# Nanobody substitutions against a bacterial O-acetyl-ADP-ribose deacetylase

Target, a bacterial O-acetyl-ADP-ribose deacetylase: MALSIIYGDITKVKADAIVNAANSSLLGGGGVDGAIHKAAGKELLNECLTLNGCKTGEAKITKGYNLPSKYVIHTVGPVWTKGSKAEMKMLKNCYINSLILAKEYNCKHVVFPLISSGAYGCPKNIALEIAQDTIEEFLSKNDMEVQIILYN

Starting nanobody, numbered sequentially along the chain: QVQLVESGGGVVQAGGSLRLSCAASGSVSDIVVMAWYRQAPGNVRRLVAAINVEYDLTNYEDSVRGRFTISRDNAENTVSLQMNSLKPEDTAIYYCNVALGTGIGMGQKESWGQGTQVTVSS

Here is the predicted structure of the unmutated complex.
Amino acid sequence: MALSIIYGDITKVKADAIVNAANSSLLGGGGVDGAIHKAAGKELLNECLTLNGCKTGEAKITKGYNLPSKYVIHTVGPVWTKGSKAEMKMLKNCYINSLILAKEYNCKHVVFPLISSGAYGCPKNIALEIAQDTIEEFLSKNDMEVQIILYN
Amino acid sequence: QVQLVESGGGVVQAGGSLRLSCAASGSVSDIVVMAWYRQAPGNVRRLVAAINVEYDLTNYEDSVRGRFTISRDNAENTVSLQMNSLKPEDTAIYYCNVALGTGIGMGQKESWGQGTQVTVSS
Repeated sequence: MALSIIYGDITKVKADAIVNAANSSLLGGGGVDGAIHKAAGKELLNECLTLNGCKTGEAKITKGYNLPSKYVIHTVGPVWTKGSKAEMKMLKNCYINSLILAKEYNCKHVVFPLISSGAYGCPKNIALEIAQDTIEEFLSKNDMEVQIILYN
Repeated sequence: QVQLVESGGGVVQAGGSLRLSCAASGSVSDIVVMAWYRQAPGNVRRLVAAINVEYDLTNYEDSVRGRFTISRDNAENTVSLQMNSLKPEDTAIYYCNVALGTGIGMGQKESWGQGTQVTVSS
């Protein structure tokens, strides 16, 4: 099964799950998070409230509501400063924990944004390398189609 | 860019109260969520309370539920944390945080204050 890179708007992708680059409150935000909440509708926020937040490196799953995807997997990337071993580990955990949830929910097609990229400070090339390496390791042991979606 | 200035920290006896305030300036129209986090010595920074500015929906850490209240003042650019029935375990540096809602595909955006110390003595 394969990892590929695509370009576009994650809120338009029909998949089993899309991954939301969320903040720890799970009460909404900007960027990808804001776009996902806007497209999904108010019921997504109501379900997120029941989750009581999400720690950095962890992931939680909700329904997709008005999104074309069946599920949204919310994960919280680290604020990237020096690229420490701890920051590296937390960023890898976002992908690992999201994929474990996707597998638990029988998802065969999962789409990720670059987590911790942009305002969280991880350089795009480093964020992409971590995403690709972590996802490819998972796919060596698991049958799934995974895409990384980049915004134009 | 949003700048955050916390105030209201200090030393208080167990059972007492404090009110933290955080004034936001700059591109404040971009704020979607306002929050308080805390970090005790030797621990990671953890969410205490958050409020979604569009719907005024709130979320609290279990250990503070019923004792702390997050609110936005009449000036929409200020968030407060009323802390009642304080315990020594509430001792920490408290940080104001905002999530900013600009730019689709820009990743996550947050701003942090410098922190204000709260010390609860027994």

All structures and binding effects described here were computed, and none was measured.

## Step 1: A50D

The binder bearing A50D was predicted to engage the target less tightly than the starting design did. A50, in CDR2, had only grazed target S25 and L27. The aspartate formed a hydrogen bond to S25, but it also put a charged group beside a leucine. Stripping water from that group may have cost more than the bond returned. The substitution was dropped.

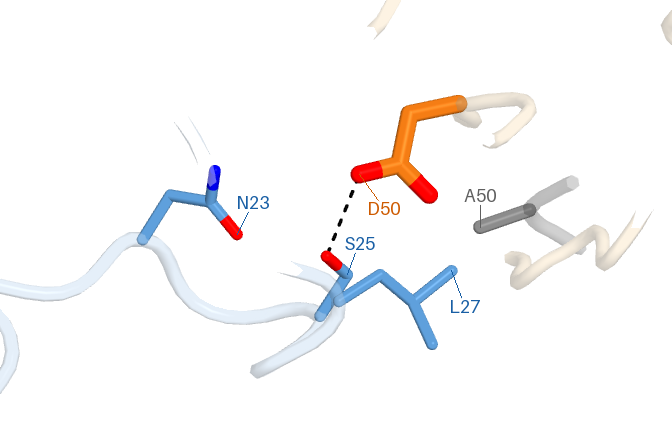
A50D is shown with target N23, S25 and L27, with the old side chain in gray, the new one in orange and target residues in blue. Dashes in these pictures mark polar contacts in a single prediction; the text counts only contacts that most of the models share.

## Step 2: A50N

With A50N engineered into the binder, the target was predicted to find it a looser partner. Asparagine made the same hydrogen bond to target S25 as aspartate had, without the charge, so charge alone could not explain both losses. More likely, a larger polar group fitted poorly in a space that suited alanine's methyl. The starting sequence remained the working design.

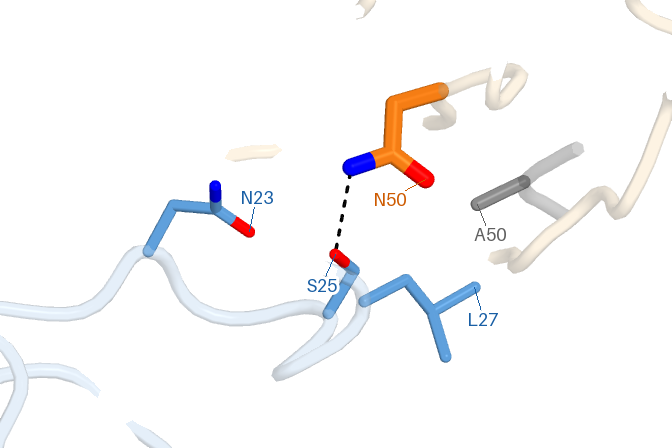
A50N is shown with target N23, S25 and L27.

## Step 3: Y55H

Against the working design, Y55H left predicted binding about the same. Y55, in CDR2, had rested against the target's helical residues K42 and L45. The smaller histidine held no persistent contact, and binder I104 also lost its packing against target Y151. These contacts apparently contributed little here, but with nothing gained, the tyrosine stayed.

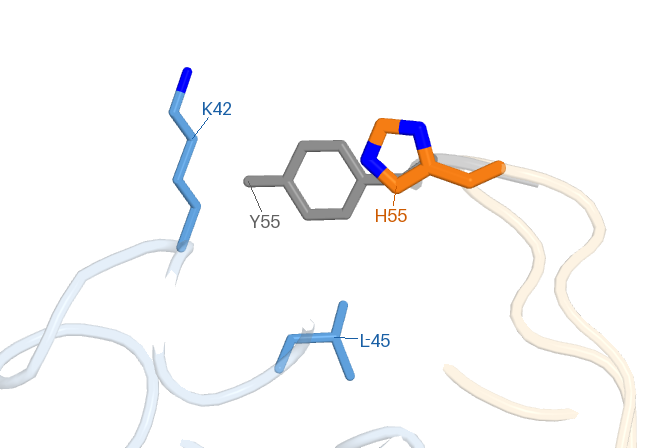
Y55H is shown with target K42 and L45.

## Step 4: E110L

The binder bearing E110L was predicted to engage the target far less tightly than the working design did. E110, in CDR3, had packed against target Y120. With leucine there, the complex could not be modelled with confidence, so no new contacts could be described. Leucine can pack against an aromatic ring but offers nothing to a tyrosine hydroxyl, which suggested that this site needed a polar end group. E110 was retained.

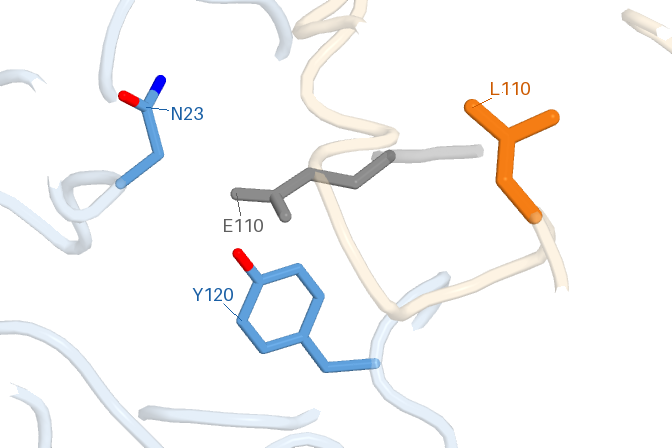
E110L is shown with target N23 and Y120, with the variant laid onto the earlier design's pose.

## Step 5: M106E

With M106E engineered into the binder, the target was predicted to find it a tighter partner. M106, in CDR3, had made only glancing contact with target G31, and the glutamate had no stable contact of its own. Elsewhere, binder N59 began to pack against target N52.

The local contacts did not explain the gain. One possibility was that replacing a little-used hydrophobic side chain with one at ease in water favored a better arrangement of the loop. M106E was carried into the working design.

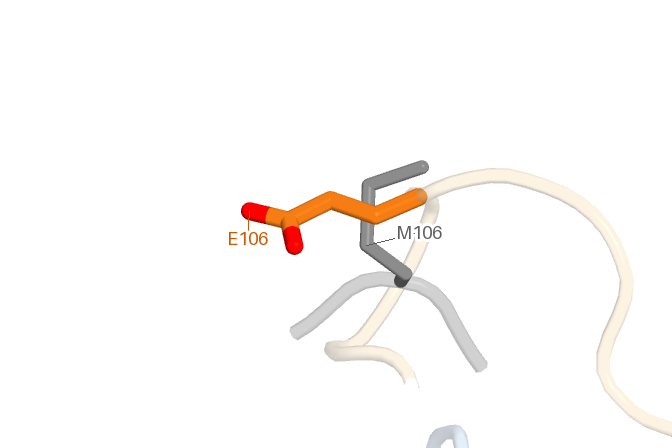
M106E is shown with the old binder laid onto the new pose, with no target residue close enough to be drawn.

## Step 6: N59D

Against the working design, N59D was predicted to leave the nanobody a poorer binder. N59, in CDR2, had hydrogen-bonded to the backbone of target S25 and packed against target N52. The aspartate merely rested against S25. Binder Y37 gained a hydrogen bond to target Y120, but binder V33 lost contact with target L27, and binder L100 lost its backbone hydrogen bond with target G30.

Asparagine can donate a hydrogen bond to a backbone carbonyl, whereas charged aspartate cannot. Losing that donor plausibly loosened the hold on the whole target loop. N59 was kept.

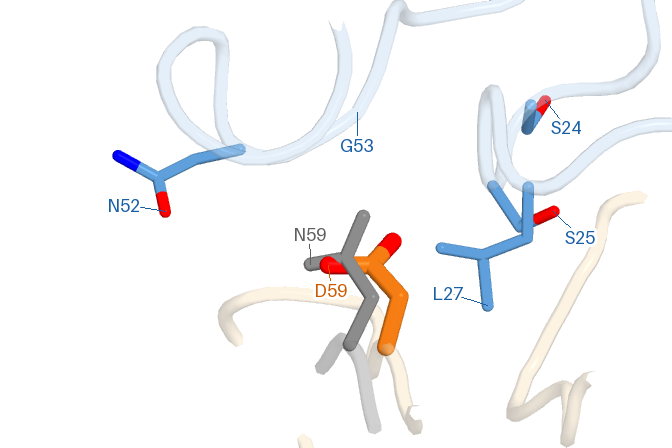
N59D is shown with target S24, S25, L27, N52 and G53.

## Step 7: L57Q

The binder bearing L57Q was predicted to engage the target less tightly than the working design did. L57, in CDR2, had packed against L49 on a target helix, and the glutamine did so too. The contact survived, but its chemistry changed: a polar amide probably gained less from covering a leucine than another leucine did. The substitution was set aside.

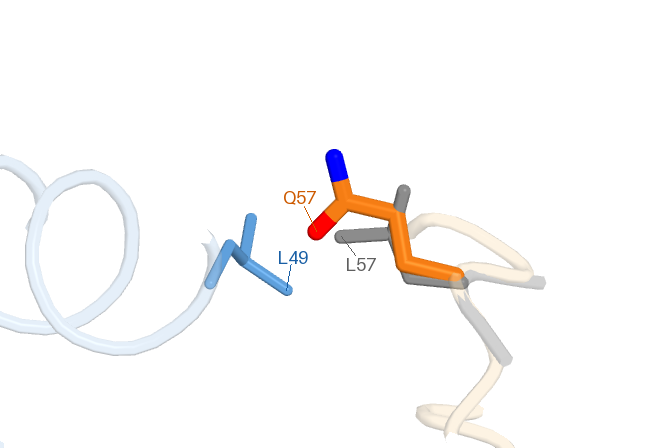
L57Q is shown with target L49.

## Step 8: G105L

With G105L engineered into the binder, the target was predicted to find it an essentially unchanged partner. G105, in CDR3, had brushed target Y151. The leucine instead brushed target D9, and binder N59 lost its packing against target N52. The position evidently had room for a side chain, but leucine found no substantial surface to cover. The working design stayed as it was.

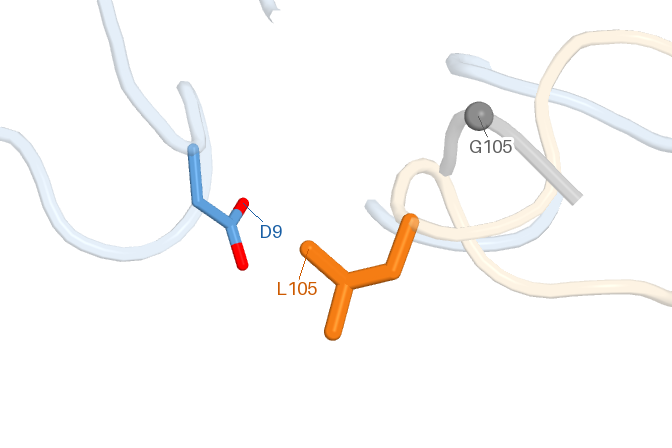
G105L is shown with target D9, with the old binder laid onto the new pose.

## Step 9: V33T

Against the working design, V33T was predicted to leave the nanobody a far better binder. V33, in CDR1, had packed against target L27 and G28. The threonine hydrogen-bonded to the backbone of those same residues. Elsewhere, binder N59 came to pack against target L27, framework residue R65 formed a hydrogen bond to target N52, and binder T102 formed one to the backbone of target G31.

Threonine has nearly the shape of valine, with a hydroxyl in place of a methyl. A glycine-rich loop leaves its backbone accessible, so the swap probably satisfied polar groups that valine had only covered, without adding bulk. V33T joined M106E in the working design.

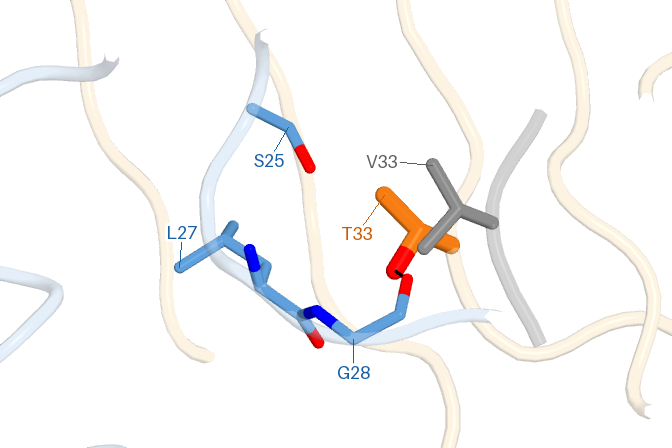
V33T is shown with target S25, L27 and G28.

## Step 10: G105E

The binder bearing G105E was predicted to engage the target more tightly than the working design did. Where glycine had scarcely reached target Y151, the glutamate packed against it. Leucine had brought no gain here, so bulk alone seemed insufficient, although it had been tried before V33T was present. Glutamate's flexible stem may have lain against the ring while its charged tip stayed in water. G105E was carried forward.

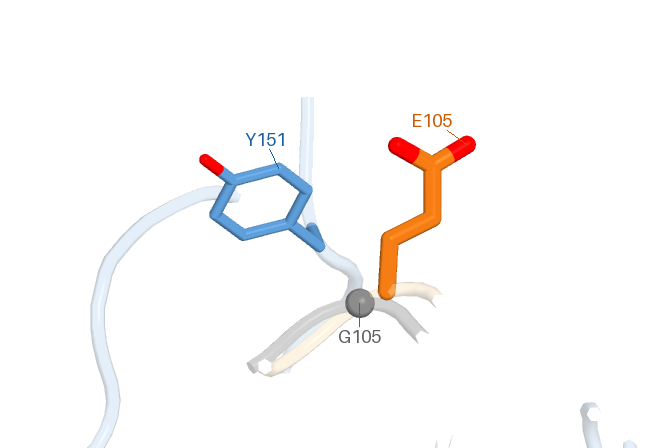
G105E is shown with target Y151.

## Step 11: D30S

With D30S engineered into the binder, the target was predicted to find it much the same partner as before. Neither aspartate nor serine at this CDR1 position kept any contact with the target, consistent with a side chain lying outside the interface. D30 was left in place.

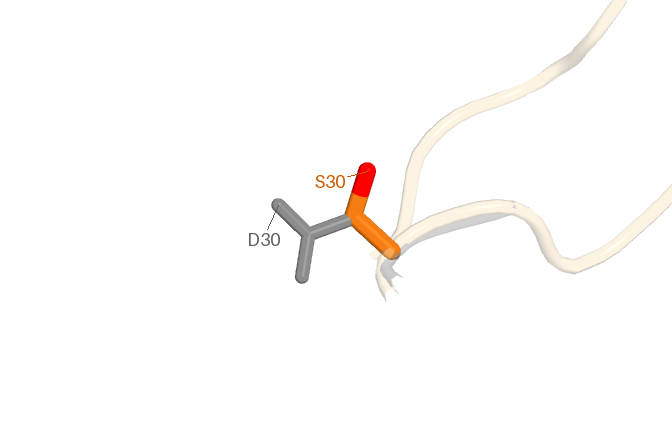
D30S is shown with no target residue close enough to be drawn.

## Step 12: I51P

Against the working design, I51P was predicted to leave the nanobody a far poorer binder. I51, in CDR2, had only skimmed target L27, and the proline made no lasting contact. The binder also shifted on the target. Its V32 left target G28 and G29, its T33 lost the hydrogen bond to the backbone of target L27, and its framework V44 came to rest against target T56, A86 and E87.

So large an effect from so light a contact pointed to a structural role. In nanobodies this isoleucine usually points inward from a strand, which proline, with its constrained backbone and missing amide hydrogen, would be likely to distort. I51 was retained.

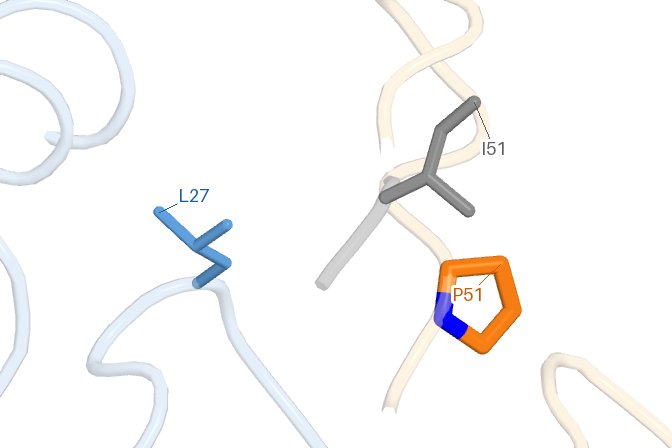
I51P is shown with target L27.

## Step 13: G103P

The binder bearing G103P was predicted to engage the target about as tightly as the working design did. Both glycine and proline at this CDR3 position lay just within reach of target G31. Binder L47 gained packing against target S24. Binder Q108 traded its contacts with target N23 and its packing on A22 for packing on A21 and a hydrogen bond to the A22 backbone. The loop seemed to accommodate proline, exchanging contacts without net benefit, and the substitution was not adopted.

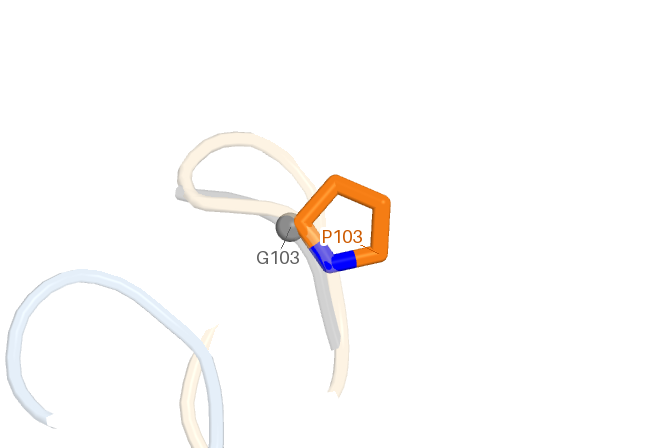
G103P is shown with no target residue close enough to be drawn.

## Step 14: E110Q

With E110Q engineered into the binder, the target was predicted to find it a looser partner. In the working design, E110 now both hydrogen-bonded to target Y120 and packed against it. Glutamine kept the bond but lost the packing. Binder Q108 let go of target N23 and bonded to the backbone of target G30, while binder I104 gained packing against target G31.

A neutral amide is generally a weaker acceptor for a tyrosine hydroxyl than a carboxylate is. That fitted the order seen here, with glutamate ahead of glutamine and leucine faring worst, though leucine had been tried on an earlier design. E110 stayed.

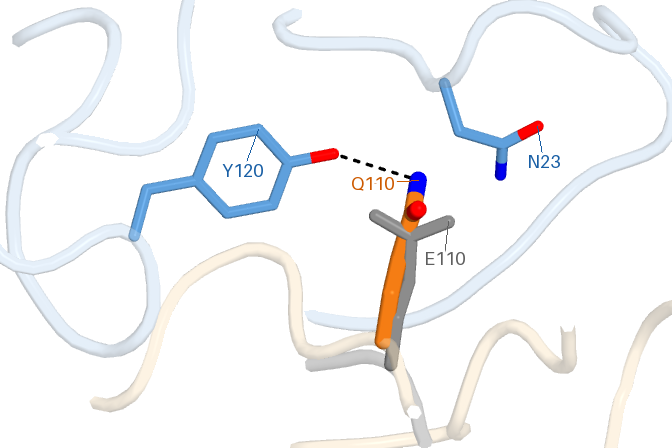
E110Q is shown with target N23 and Y120.

## Step 15: Q108E

Against the working design, Q108E was predicted to leave the nanobody a far poorer binder. Q108, in CDR3, had hydrogen-bonded to target N23, D33 and the backbone of A21, and packed against A22, N23 and Y120. The glutamate held none of these contacts, and the binder moved. Binder T33 lost its bond to target L27, R65 lost its bond to target N52, and Y37 left target S24. New contacts from binder Y37, L47 and I104, to target Y120, S24 and D9 respectively, did not compensate.

Glutamate has glutamine's shape but lacks its hydrogen-bond donor, and its negative charge would have faced that of target D33. Both differences probably kept it out of the site. Q108 was retained.

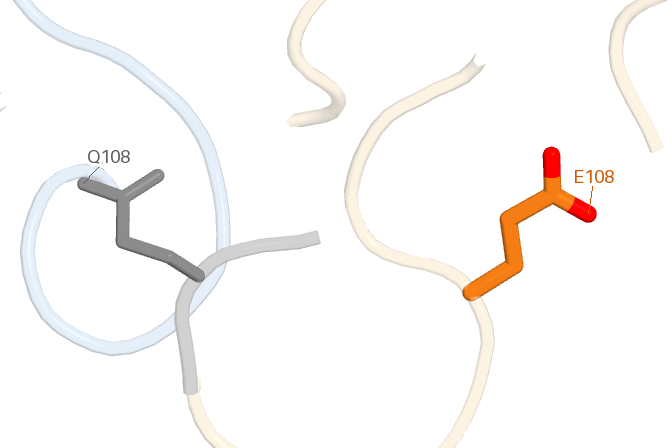
Q108E is shown with the old binder laid onto the new pose, with no target residue close enough to be drawn.

## Step 16: A99Q

The binder bearing A99Q was predicted to engage the target about as tightly as the working design did. A99, in CDR3, had lightly touched target N23, G28 and G29, and the glutamine packed against N23. Binder L47 gained contact with target S24, while binder Q108 shifted from target N23 toward A21 and the A22 backbone, as it had with G103P. The new contact with N23 may simply have offset the one Q108 gave up. The substitution was not kept.

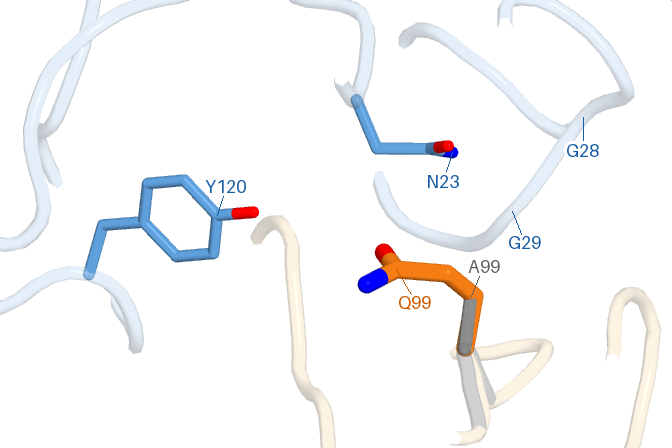
A99Q is shown with target N23, G28, G29 and Y120.

## The final design: V33T/G105E/M106E

The best design overall carried V33T/G105E/M106E. It was predicted to bind far better than the starting nanobody, and its interface was modelled with confidence.

Final sequence: QVQLVESGGGVVQAGGSLRLSCAASGSVSDIVTMAWYRQAPGNVRRLVAAINVEYDLTNYEDSVRGRFTISRDNAENTVSLQMNSLKPEDTAIYYCNVALGTGIEEGQKESWGQGTQVTVSS

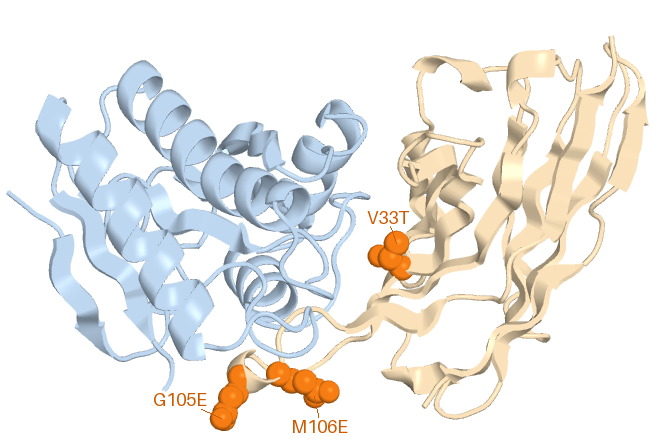
The final complex is shown with the target in pale blue, the binder in pale orange and the side chains that differ from the start as orange spheres.

## What this target wants from a binder

The predictions favored a binder that satisfied the exposed backbone of the target loop from S25 to G31. A small hydroxyl-bearing threonine suited binder position 33, and a neutral amide suited position 59. Binder N52, L100 and T102 added further hydrogen bonds to that backbone.

In CDR3, the predictions favored glutamine at 108, able to donate hydrogen bonds among target A21, N23 and D33, and glutamate at 110, against target Y120. Glutamate was also preferred at 105, beside target Y151, and at 106, where the final model showed a backbone hydrogen bond with target A119 but no clear role for the side chain. In CDR2, hydrophobic leucine at 57 suited target L45 and L49. Binder positions 30, 55, 99 and 103 tolerated the substitutions tried without gaining from them.

The predictions argued against acids in place of the amides at 59 and 108, loss of the carboxylate at 110, a polar residue at 57 and proline at 51. They also disfavored larger polar side chains in place of A50, even when these formed a new hydrogen bond.